# Questioning a nanobody's interface with a DUF1488 protein

The target is a DUF1488 domain-containing protein from Achromobacter, possibly a single domain of it.

Target sequence: MGAGPQRHIDGFQVGCEIVSLDAGVMAIEVIVSRPGNGGAQQQRWSLPRFVTFADADVARRHAELVLSGIVSVDASTGEPRYGIL

Starting nanobody: EVQLVESGGGVVQPGGSLRLSCAASGSTFSFLTLYWYRQAAGIERELIATILVDGVTDYVDSVKGRFTISRDNSENTMYLQMNSLRAEDTGLYYCAAFGIRRILGPGYWGQGTLVTVSS

Folding the sequences together gives this model.
Amino acid sequence: MGAGPQRHIDGFQVGCEIVSLDAGVMAIEVIVSRPGNGGAQQQRWSLPRFVTFADADVARRHAELVLSGIVSVDASTGEPRYGIL
Amino acid sequence: EVQLVESGGGVVQPGGSLRLSCAASGSTFSFLTLYWYRQAAGIERELIATILVDGVTDYVDSVKGRFTISRDNSENTMYLQMNSLRAEDTGLYYCAAFGIRRILGPGYWGQGTLVTVSS
């Protein structure tokens, strides 16, 4: 699956990827990378395994909701952090 | 911490209907993406339906048109209306929740409610 929406947060590029699973369902991974490095340093942050979808448009909508809720990225670990709103 | 409790399971004839409930503890219900999963004997749990925080729903093909997921944020409860039930719908039905407040937070599972479809 191609890349979903992207944001720039705390010096990181943050986006979501939709990943195909068995049985026609999809999952979402949050991709955090540091721009301006000579190569891509990406970190993948998985949601719990049951966070899955049967419809690609619904998966993308969920990815947008997840991405919009991220308020910061931990500078030392690359961990995305949520806020309410 | 979120606790989930399913109810509404039972024995029903083919073609019948049941309504399952999933009651959640806590004031954060409106920030949960909610799921129904089911598990027949000897099979892995399978996704049935999803309802997002904004009310958008998703269904696997095997239940489309027969099952309806819904949520009532004022009652902290999710529902699954199951119509036109078939023997293959027999299984243990679980609700699950993922809070979009914390990407790496644990998901939450109920203990399940049994649905038996038999003549």
């Amino acid at each position: 699956m191609g890349a979903g929406p992207q944001r720039h947060i705390d010096g990181f590029q943050v986006g979501c990827e939709i990943v195909s699973l068995d049985a026609g369902v999809m999952a979402i991974e949050v991709i955090v990378s540091r721009p301006g490095n000579g190569g891509a340093q990406q970190q993948r942050w998985s949601l719990p395994r049951f966070v899955t979808f049967a419809d690609a448009d619904v998966a993308r909508r969920h990815a947008e909701l997840v991405l919009s809720g991220i308020v910061s990225v931990d500078a030392s670990t690359g961990e995305p952090r949520y806020g309410i709103l | 911490e979120v606790q989930l409790v399913e109810s509404g399971g039972g024995v029903v004839q083919p073609g019948g209907s049941l309504r399952l409930s999933c009651a959640a503890s806590g004031s954060t219900f409106s920030f949960l993406t909610l799921y129904w999963y089911r598990q027949a004997a000897g099979i892995e749990r399978e996704l049935i339906a999803t309802i997002l925080v904004d009310g958008v729903t998703d269904y696997v093909d095997s239940v489309k048109g027969r099952f309806t997921i819904s949520r009532d944020n004022s009652e902290n409860t999710m529902y699954l209306q199951m119509n036109s039930l078939r023997a293959e719908d027999t299984g243990l039905y679980y609700c699950a929740a993922f809070g979009i407040r914390r990407i790496l937070g644990p998901g939450y599972w109920g203990q399940g409610t049994l649905v038996t479809v038999s003549s």

The site spans a target loop from Leu47 to Asp55, a helix bearing Val58, Arg61, His62, Leu65 and Val66, and neighbours including Trp45 and Tyr82. Numbering is sequential along each chain, following no antibody scheme.

All structures and binding changes here come from computation, not experiment. Each mutant is built on and compared with the reference, the best design so far. Substituted residues always belong to the binder.

## 1. Val53Leu/Val56Thr/Gly99Ser

In CDR2, Val53 contacts target Leu65, and Val56 target Val58 and Arg61. CDR3's Gly99 has no stable partner. Does this mutant bind more tightly or more loosely?

Result: More tightly, by prediction, and it becomes the reference. Leu53 keeps target Leu65, Thr56 keeps only Val58, and Ser99 remains unpartnered. These contacts leave the gain unexplained.

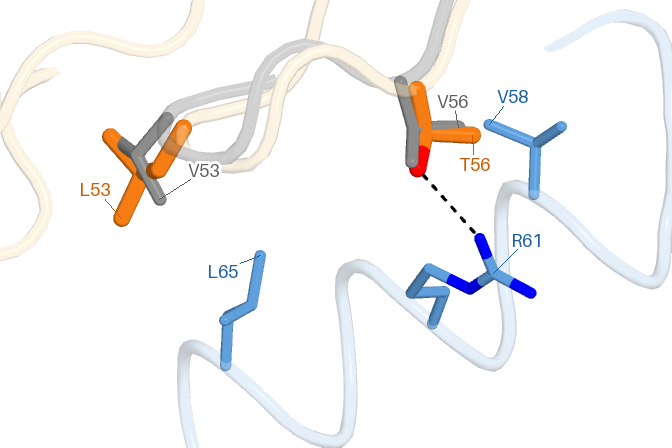
Val56Thr and Val53Leu near target Val58, Arg61 and Leu65, with old side chains gray, new ones orange and target residues blue. Each close-up shows one of several predicted models, with close polar atoms joined by dashes; the discussion ignores those that don't recur across predictions.

## 2. Thr50Arg/Leu52Thr/Ile100Tyr

CDR2's Thr50 hydrogen-bonds to target Thr52's backbone and contacts Phe53. Leu52 lies along the target helix, and CDR3's Ile100 meets target Tyr82. Does the mutant bind more tightly than the reference?

Result: No, predicted binding is far weaker. No reliable pose emerges; a crowded arginine or lost hydrophobic cover on the helix could contribute.

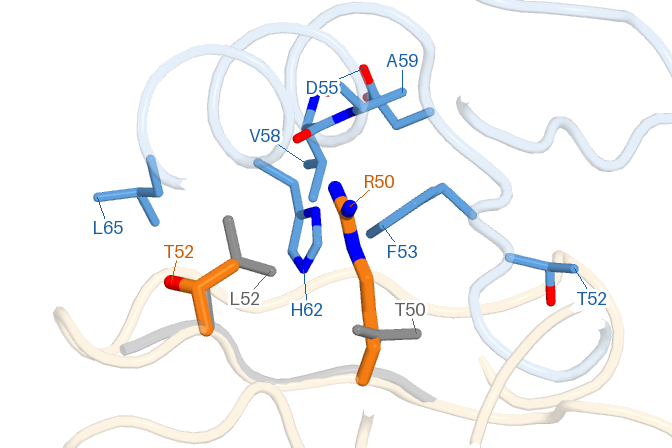
Thr50Arg and Leu52Thr overlaid on the reference pose, near target Thr52, Phe53 and His62.

## 3. Ala96Glu/Ile100Leu/Gly105Ile

In CDR3, Ala96 rests against target Phe50, Ile100 meets target Tyr82, and Gly105 grazes target Pro48. Is there any benefit?

Result: None; it is a large predicted liability. The binder's placement becomes uncertain. A charge against target Phe50 is a plausible cause, though not isolated.

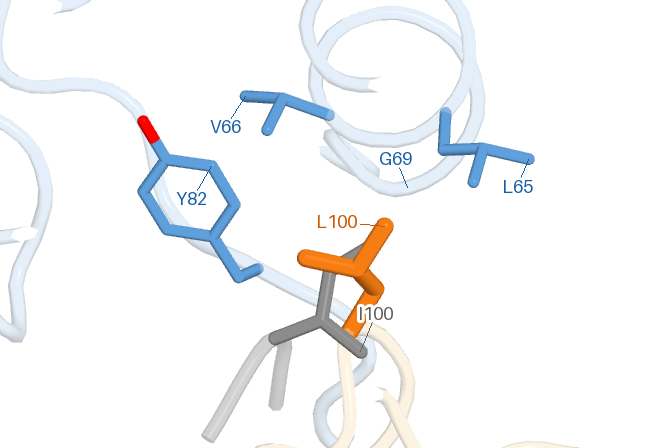
Ile100Leu near target Leu65, Val66 and Tyr82.

## 4. Phe98Arg

CDR3's Phe98 nestles among target Leu47, Pro48, Phe50, Val51 and His62. Is this mutant worth making for tighter binding?

Result: No, it is expected to bind far worse. It finds no dependable pose, probably because this largely nonpolar patch suits an aromatic ring and cannot compensate for burying a charge.

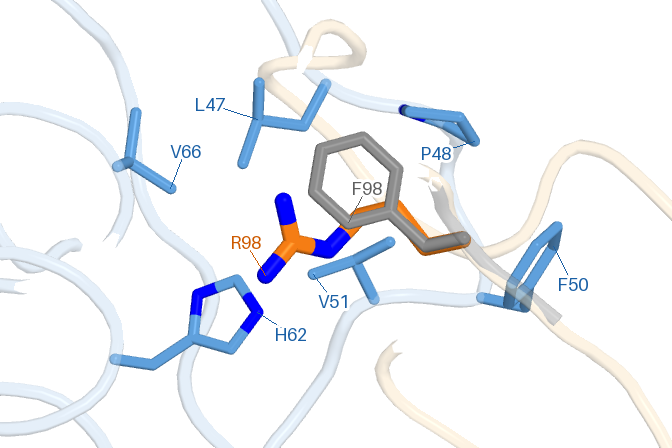
Phe98Arg overlaid on the reference pose, near target Leu47, Phe50 and Val51.

## 5. Leu104Tyr

CDR3's Leu104 lies against target Trp45 and Glu79. What is the likely effect?

Result: A large predicted loss. Tyr104 holds no lasting contact, and binder Ile100 and Ile103 lose target Tyr82 and Pro80 respectively, although binder Arg102 gains Leu85. The larger ring may fit poorly and shift the loop.

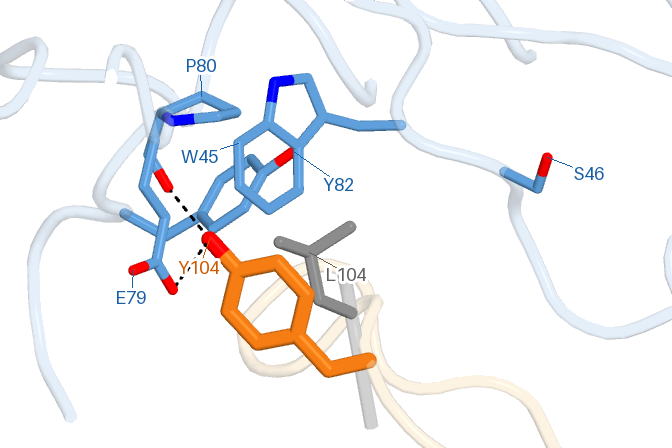
Leu104Tyr near target Trp45, Glu79 and Pro80.

## 6. Thr50Tyr/Phe98Tyr/Tyr108Val

Thr50 meets target Thr52 and Phe53, Phe98 fills the nonpolar patch, and CDR3's Tyr108 brushes target Phe50. Is binding tighter or looser?

Result: Far looser, as modelled. Tyr50 contacts target Val58 and His62 instead, Tyr98 loses target Leu47 and His62, and binder Thr33 loses its hydrogen bond to His62. Added bulk may disturb the fit around that histidine.

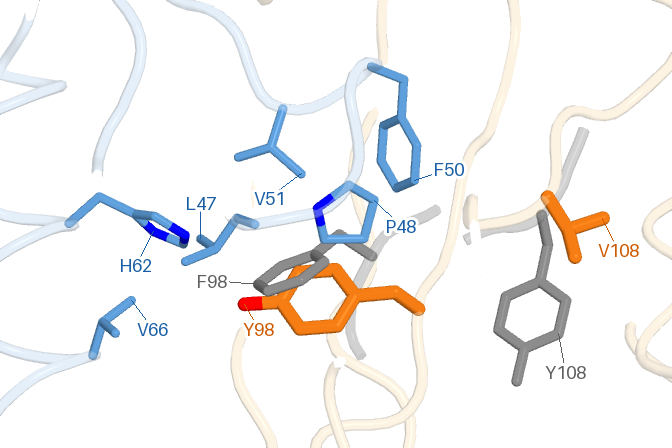
Phe98Tyr and Tyr108Val near target Pro48, Phe50 and His62.

## 7. Thr56Pro/Ile100Gly

Thr56 touches target Val58, and Ile100 target Tyr82. Does this pair tighten binding?

Result: No, computed binding is much weaker, with no convincing pose. Proline may strain CDR2, while glycine removes a hydrophobic side chain and may loosen CDR3.

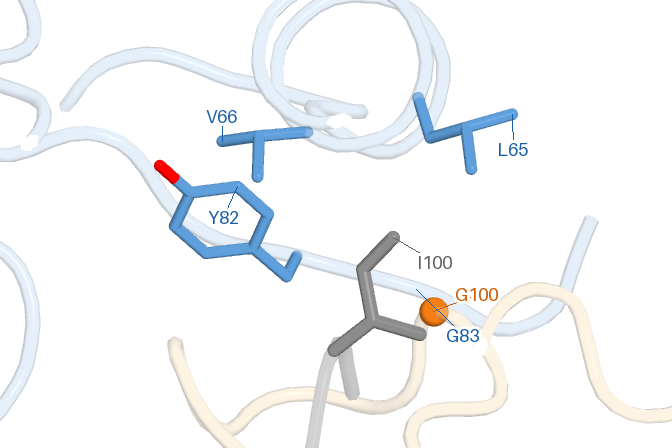
Ile100Gly near target Leu65, Val66 and Tyr82.

## 8. Leu53Val/Arg101Leu

Leu53 contacts target Leu65, while CDR3's Arg101 lies against target Tyr82 and Ile84. Any binding benefit?

Result: None; it is a predicted liability. Val53 still reaches Leu65, but Leu101 only skims target Tyr82 and Gly83, perhaps lacking arginine's reach. Either substitution could contribute.

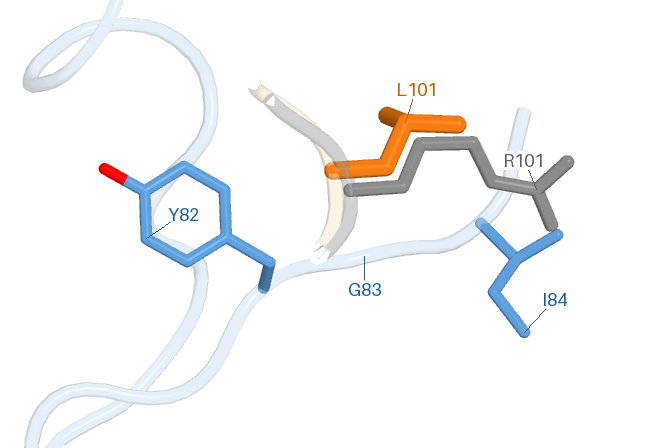
Arg101Leu near target Tyr82, Gly83 and Ile84.

## 9. Phe31Tyr/Thr33Lys/Ile100Tyr

In CDR1, Phe31 contacts target Ile84 and Thr33 hydrogen-bonds to target His62. Ile100 meets target Tyr82. Is this one worth synthesizing?

Result: No, it is predicted to bind far worse, and its pose is unresolved. Lysine may be too long for threonine's hydrogen bond. Ile100Tyr, shared with mutant 2, is also suspect.

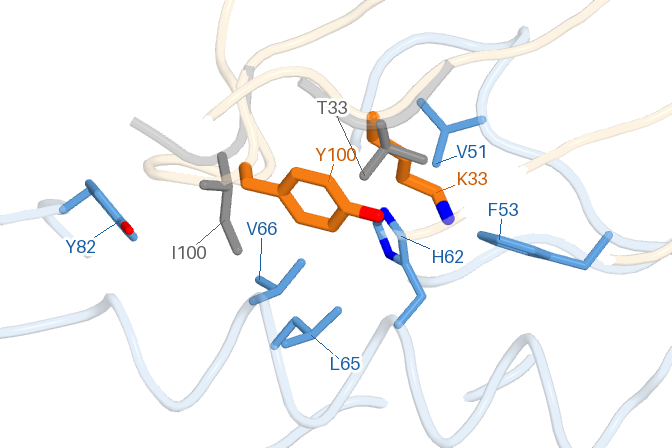
Ile100Tyr and Thr33Lys overlaid on the reference pose, near target His62, Leu65 and Tyr82.

## 10. Tyr35Ile

CDR1's Tyr35 sits against target Phe50 and Val51. What effect is likely?

Result: No real predicted change, so the reference stays. Ile35 keeps only target Phe50, which binder Phe98 loses. A ring seems dispensable at position 35.

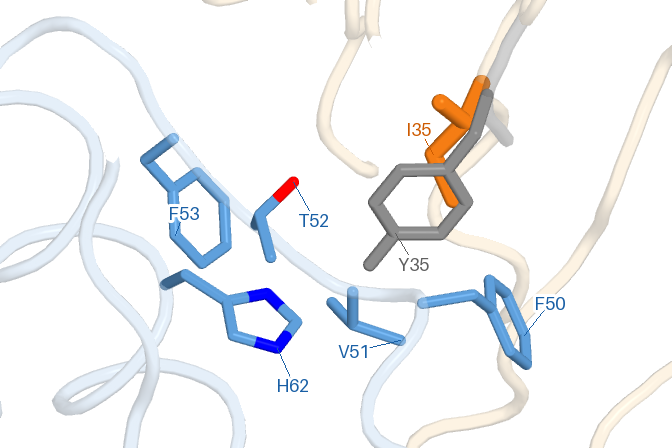
Tyr35Ile near target Phe50, Val51 and Thr52.

## 11. Thr56Val

Thr56 contacts target Val58. Does restoring valine tighten or loosen binding?

Result: Neither; predicted binding is similar, and Thr56 stays. Val56 contacts target Arg61 instead, while binder Tyr35 gains a hydrogen bond to target His62 and CDR3 sheds some packing. Mutant 1's gain therefore probably owes more to its other substitutions.

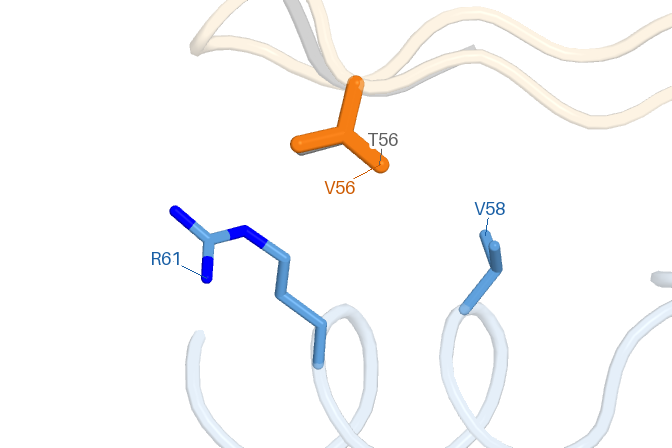
Thr56Val near target Val58 and Arg61.

## 12. Gly105Glu

CDR3's Gly105 only grazes target Pro48. Does this mutant bind more tightly?

Result: Yes, by prediction, and it becomes the reference. Glu105 also just grazes Pro48. The hydrogen bond to target Thr52's backbone passes from binder Thr50 to Tyr35, and some packing is lost. The contacts offer no clear explanation; replacing glycine might steady the loop.

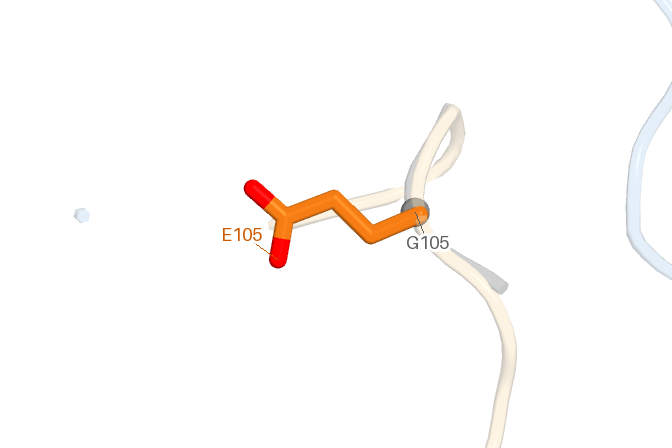
Gly105Glu, with no target residue near enough to draw.

## 13. Tyr35Phe/Leu53Pro

Tyr35 contacts target Phe50 and Val51 and hydrogen-bonds to target Thr52, while Leu53 now only brushes target Leu65. Is there any benefit?

Result: Yes, a predicted benefit, and both carry forward. Phe35 keeps the packing without the hydrogen bond, and Pro53 settles against Leu65. Binder Thr50 regains target Phe53, and Ile100 gains target His62. A stiffer CDR2 or one less buried hydroxyl may help.

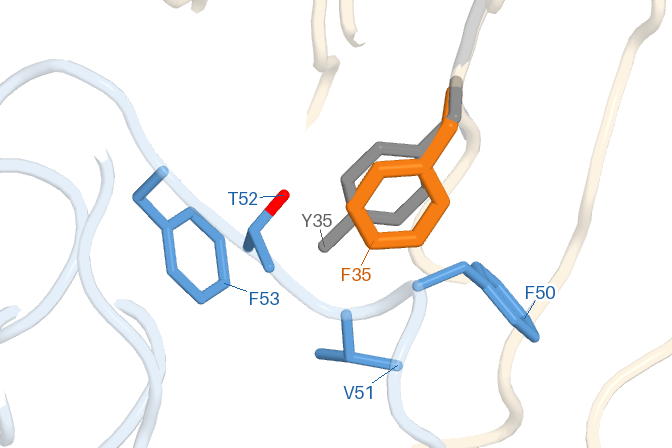
Tyr35Phe near target Phe50, Val51 and Thr52.

## 14. Thr50Ile/Asp58Val/Leu104Gly

Thr50 contacts target Phe53, CDR2's Asp58 hydrogen-bonds to the backbone of target Ala54 and Asp55, and Leu104 meets target Trp45 and Glu79. Is the mutant worth making?

Result: No, expected binding is far worse. Ile50 and Val58 move to target His62 and Arg61 respectively, and Gly104 has no stable partner. Lost hydrogen bonds and packing probably outweigh any relief of repulsion from target Asp55.

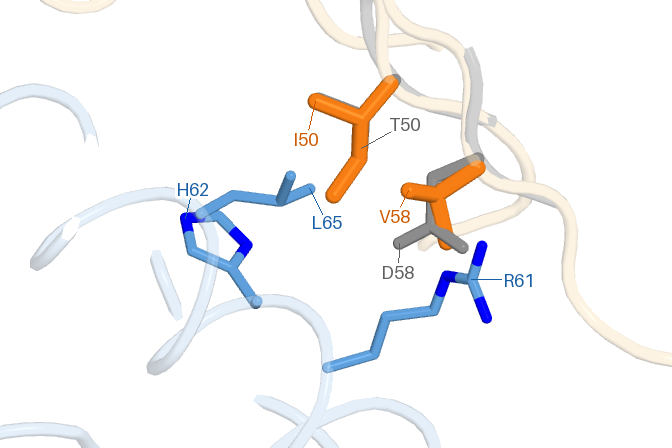
Asp58Val and Thr50Ile near target Arg61, His62 and Leu65, with the reference overlaid on the new pose.

## 15. Ala97Leu/Ile103Arg

In CDR3, Ala97 skims target Phe50, while Ile103 sits among target Val30, Leu47, Val66 and Tyr82. What is the likely effect?

Result: A predicted loss. Leu97 still skims Phe50, but Arg103 merely brushes target Tyr82 and Gly83, suggesting that the hydrophobic pocket excludes its charge.

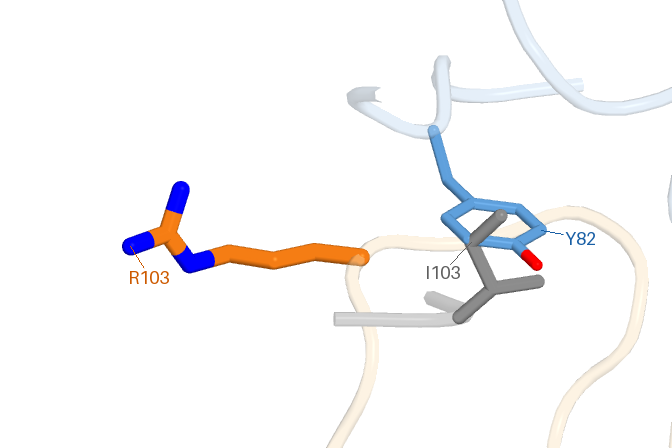
Ile103Arg near target Tyr82, with the reference overlaid on the new pose.

## 16. Arg101Met/Gly107Ile

Arg101 rests on target Tyr82, and CDR3's Gly107 lightly touches target Pro48 and Phe50. Is binding tighter or looser?

Result: Looser, as computed. Met101 makes only glancing contacts. Ile107 gains target Phe50 as binder Phe35 and Ala96 lose it, so the new bulk may displace existing packing.

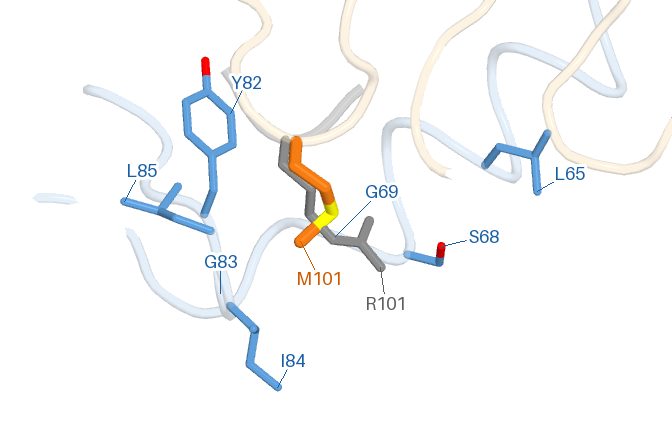
Arg101Met near target Gly69, Tyr82 and Leu85.

## 17. Phe31Met

Phe31 now contacts target Leu85. Does methionine tighten binding?

Result: No, predicted binding is about as tight, and Phe31 stays. Met31 holds no lasting contact, suggesting that this interaction contributes little.

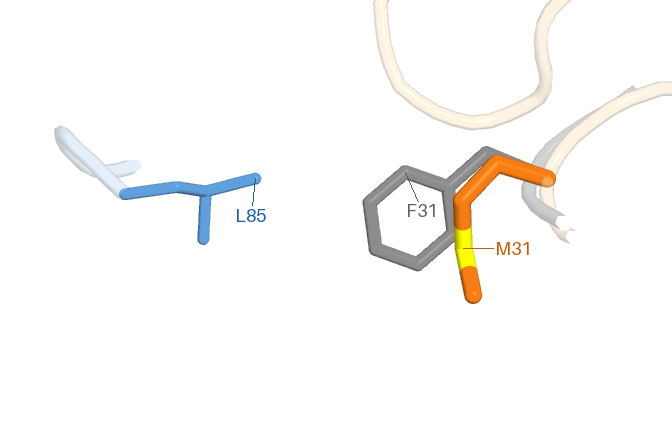
Phe31Met near target Leu85.

## What does this target want from a binder?

The best design is mutant 13, predicted to bind far better than the starting nanobody, from which it differs by Tyr35Phe/Val53Pro/Val56Thr/Gly99Ser/Gly105Glu.

Final sequence: EVQLVESGGGVVQPGGSLRLSCAASGSTFSFLTLFWYRQAAGIERELIATILPDGTTDYVDSVKGRFTISRDNSENTMYLQMNSLRAEDTGLYYCAAFSIRRILEPGYWGQGTLVTVSS

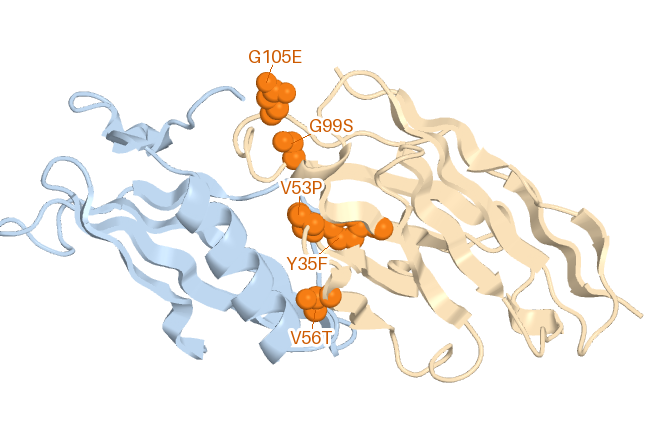
The final complex, with the target pale blue, the binder pale orange and substituted side chains as orange spheres.

The predictions favor hydrophobic CDR3 anchors: Phe98 on the patch around target Phe50, Ile103 in the pocket by target Val30 and Val66, and Leu104 on target Trp45. Single substitutions support Phe98 and Leu104 most directly. Binder Phe35, Tyr37, Ala96 and Trp109 also surround target Phe50, while binder Leu52, Pro53 and Ile100 cover the helix.

The favored design keeps polar links from binder Thr33 to target His62, Tyr37 to target Thr52, Asp54 to target Arg61, and Asp58 to the target loop's backbone. It also keeps a small Thr50 and a long Arg101, though the evidence for both comes from combined substitutions. Glutamate is favored over glycine at binder position 105 despite little contact, and positions 31, 35 and 56 tolerate the nonpolar replacements tried alone.

The predictions argue against charge at binder position 98 and tyrosine at 104. With less certainty, they disfavor charge at 96 or 103, extra bulk at 33, 50 or 107, and glycine at 100 or 104.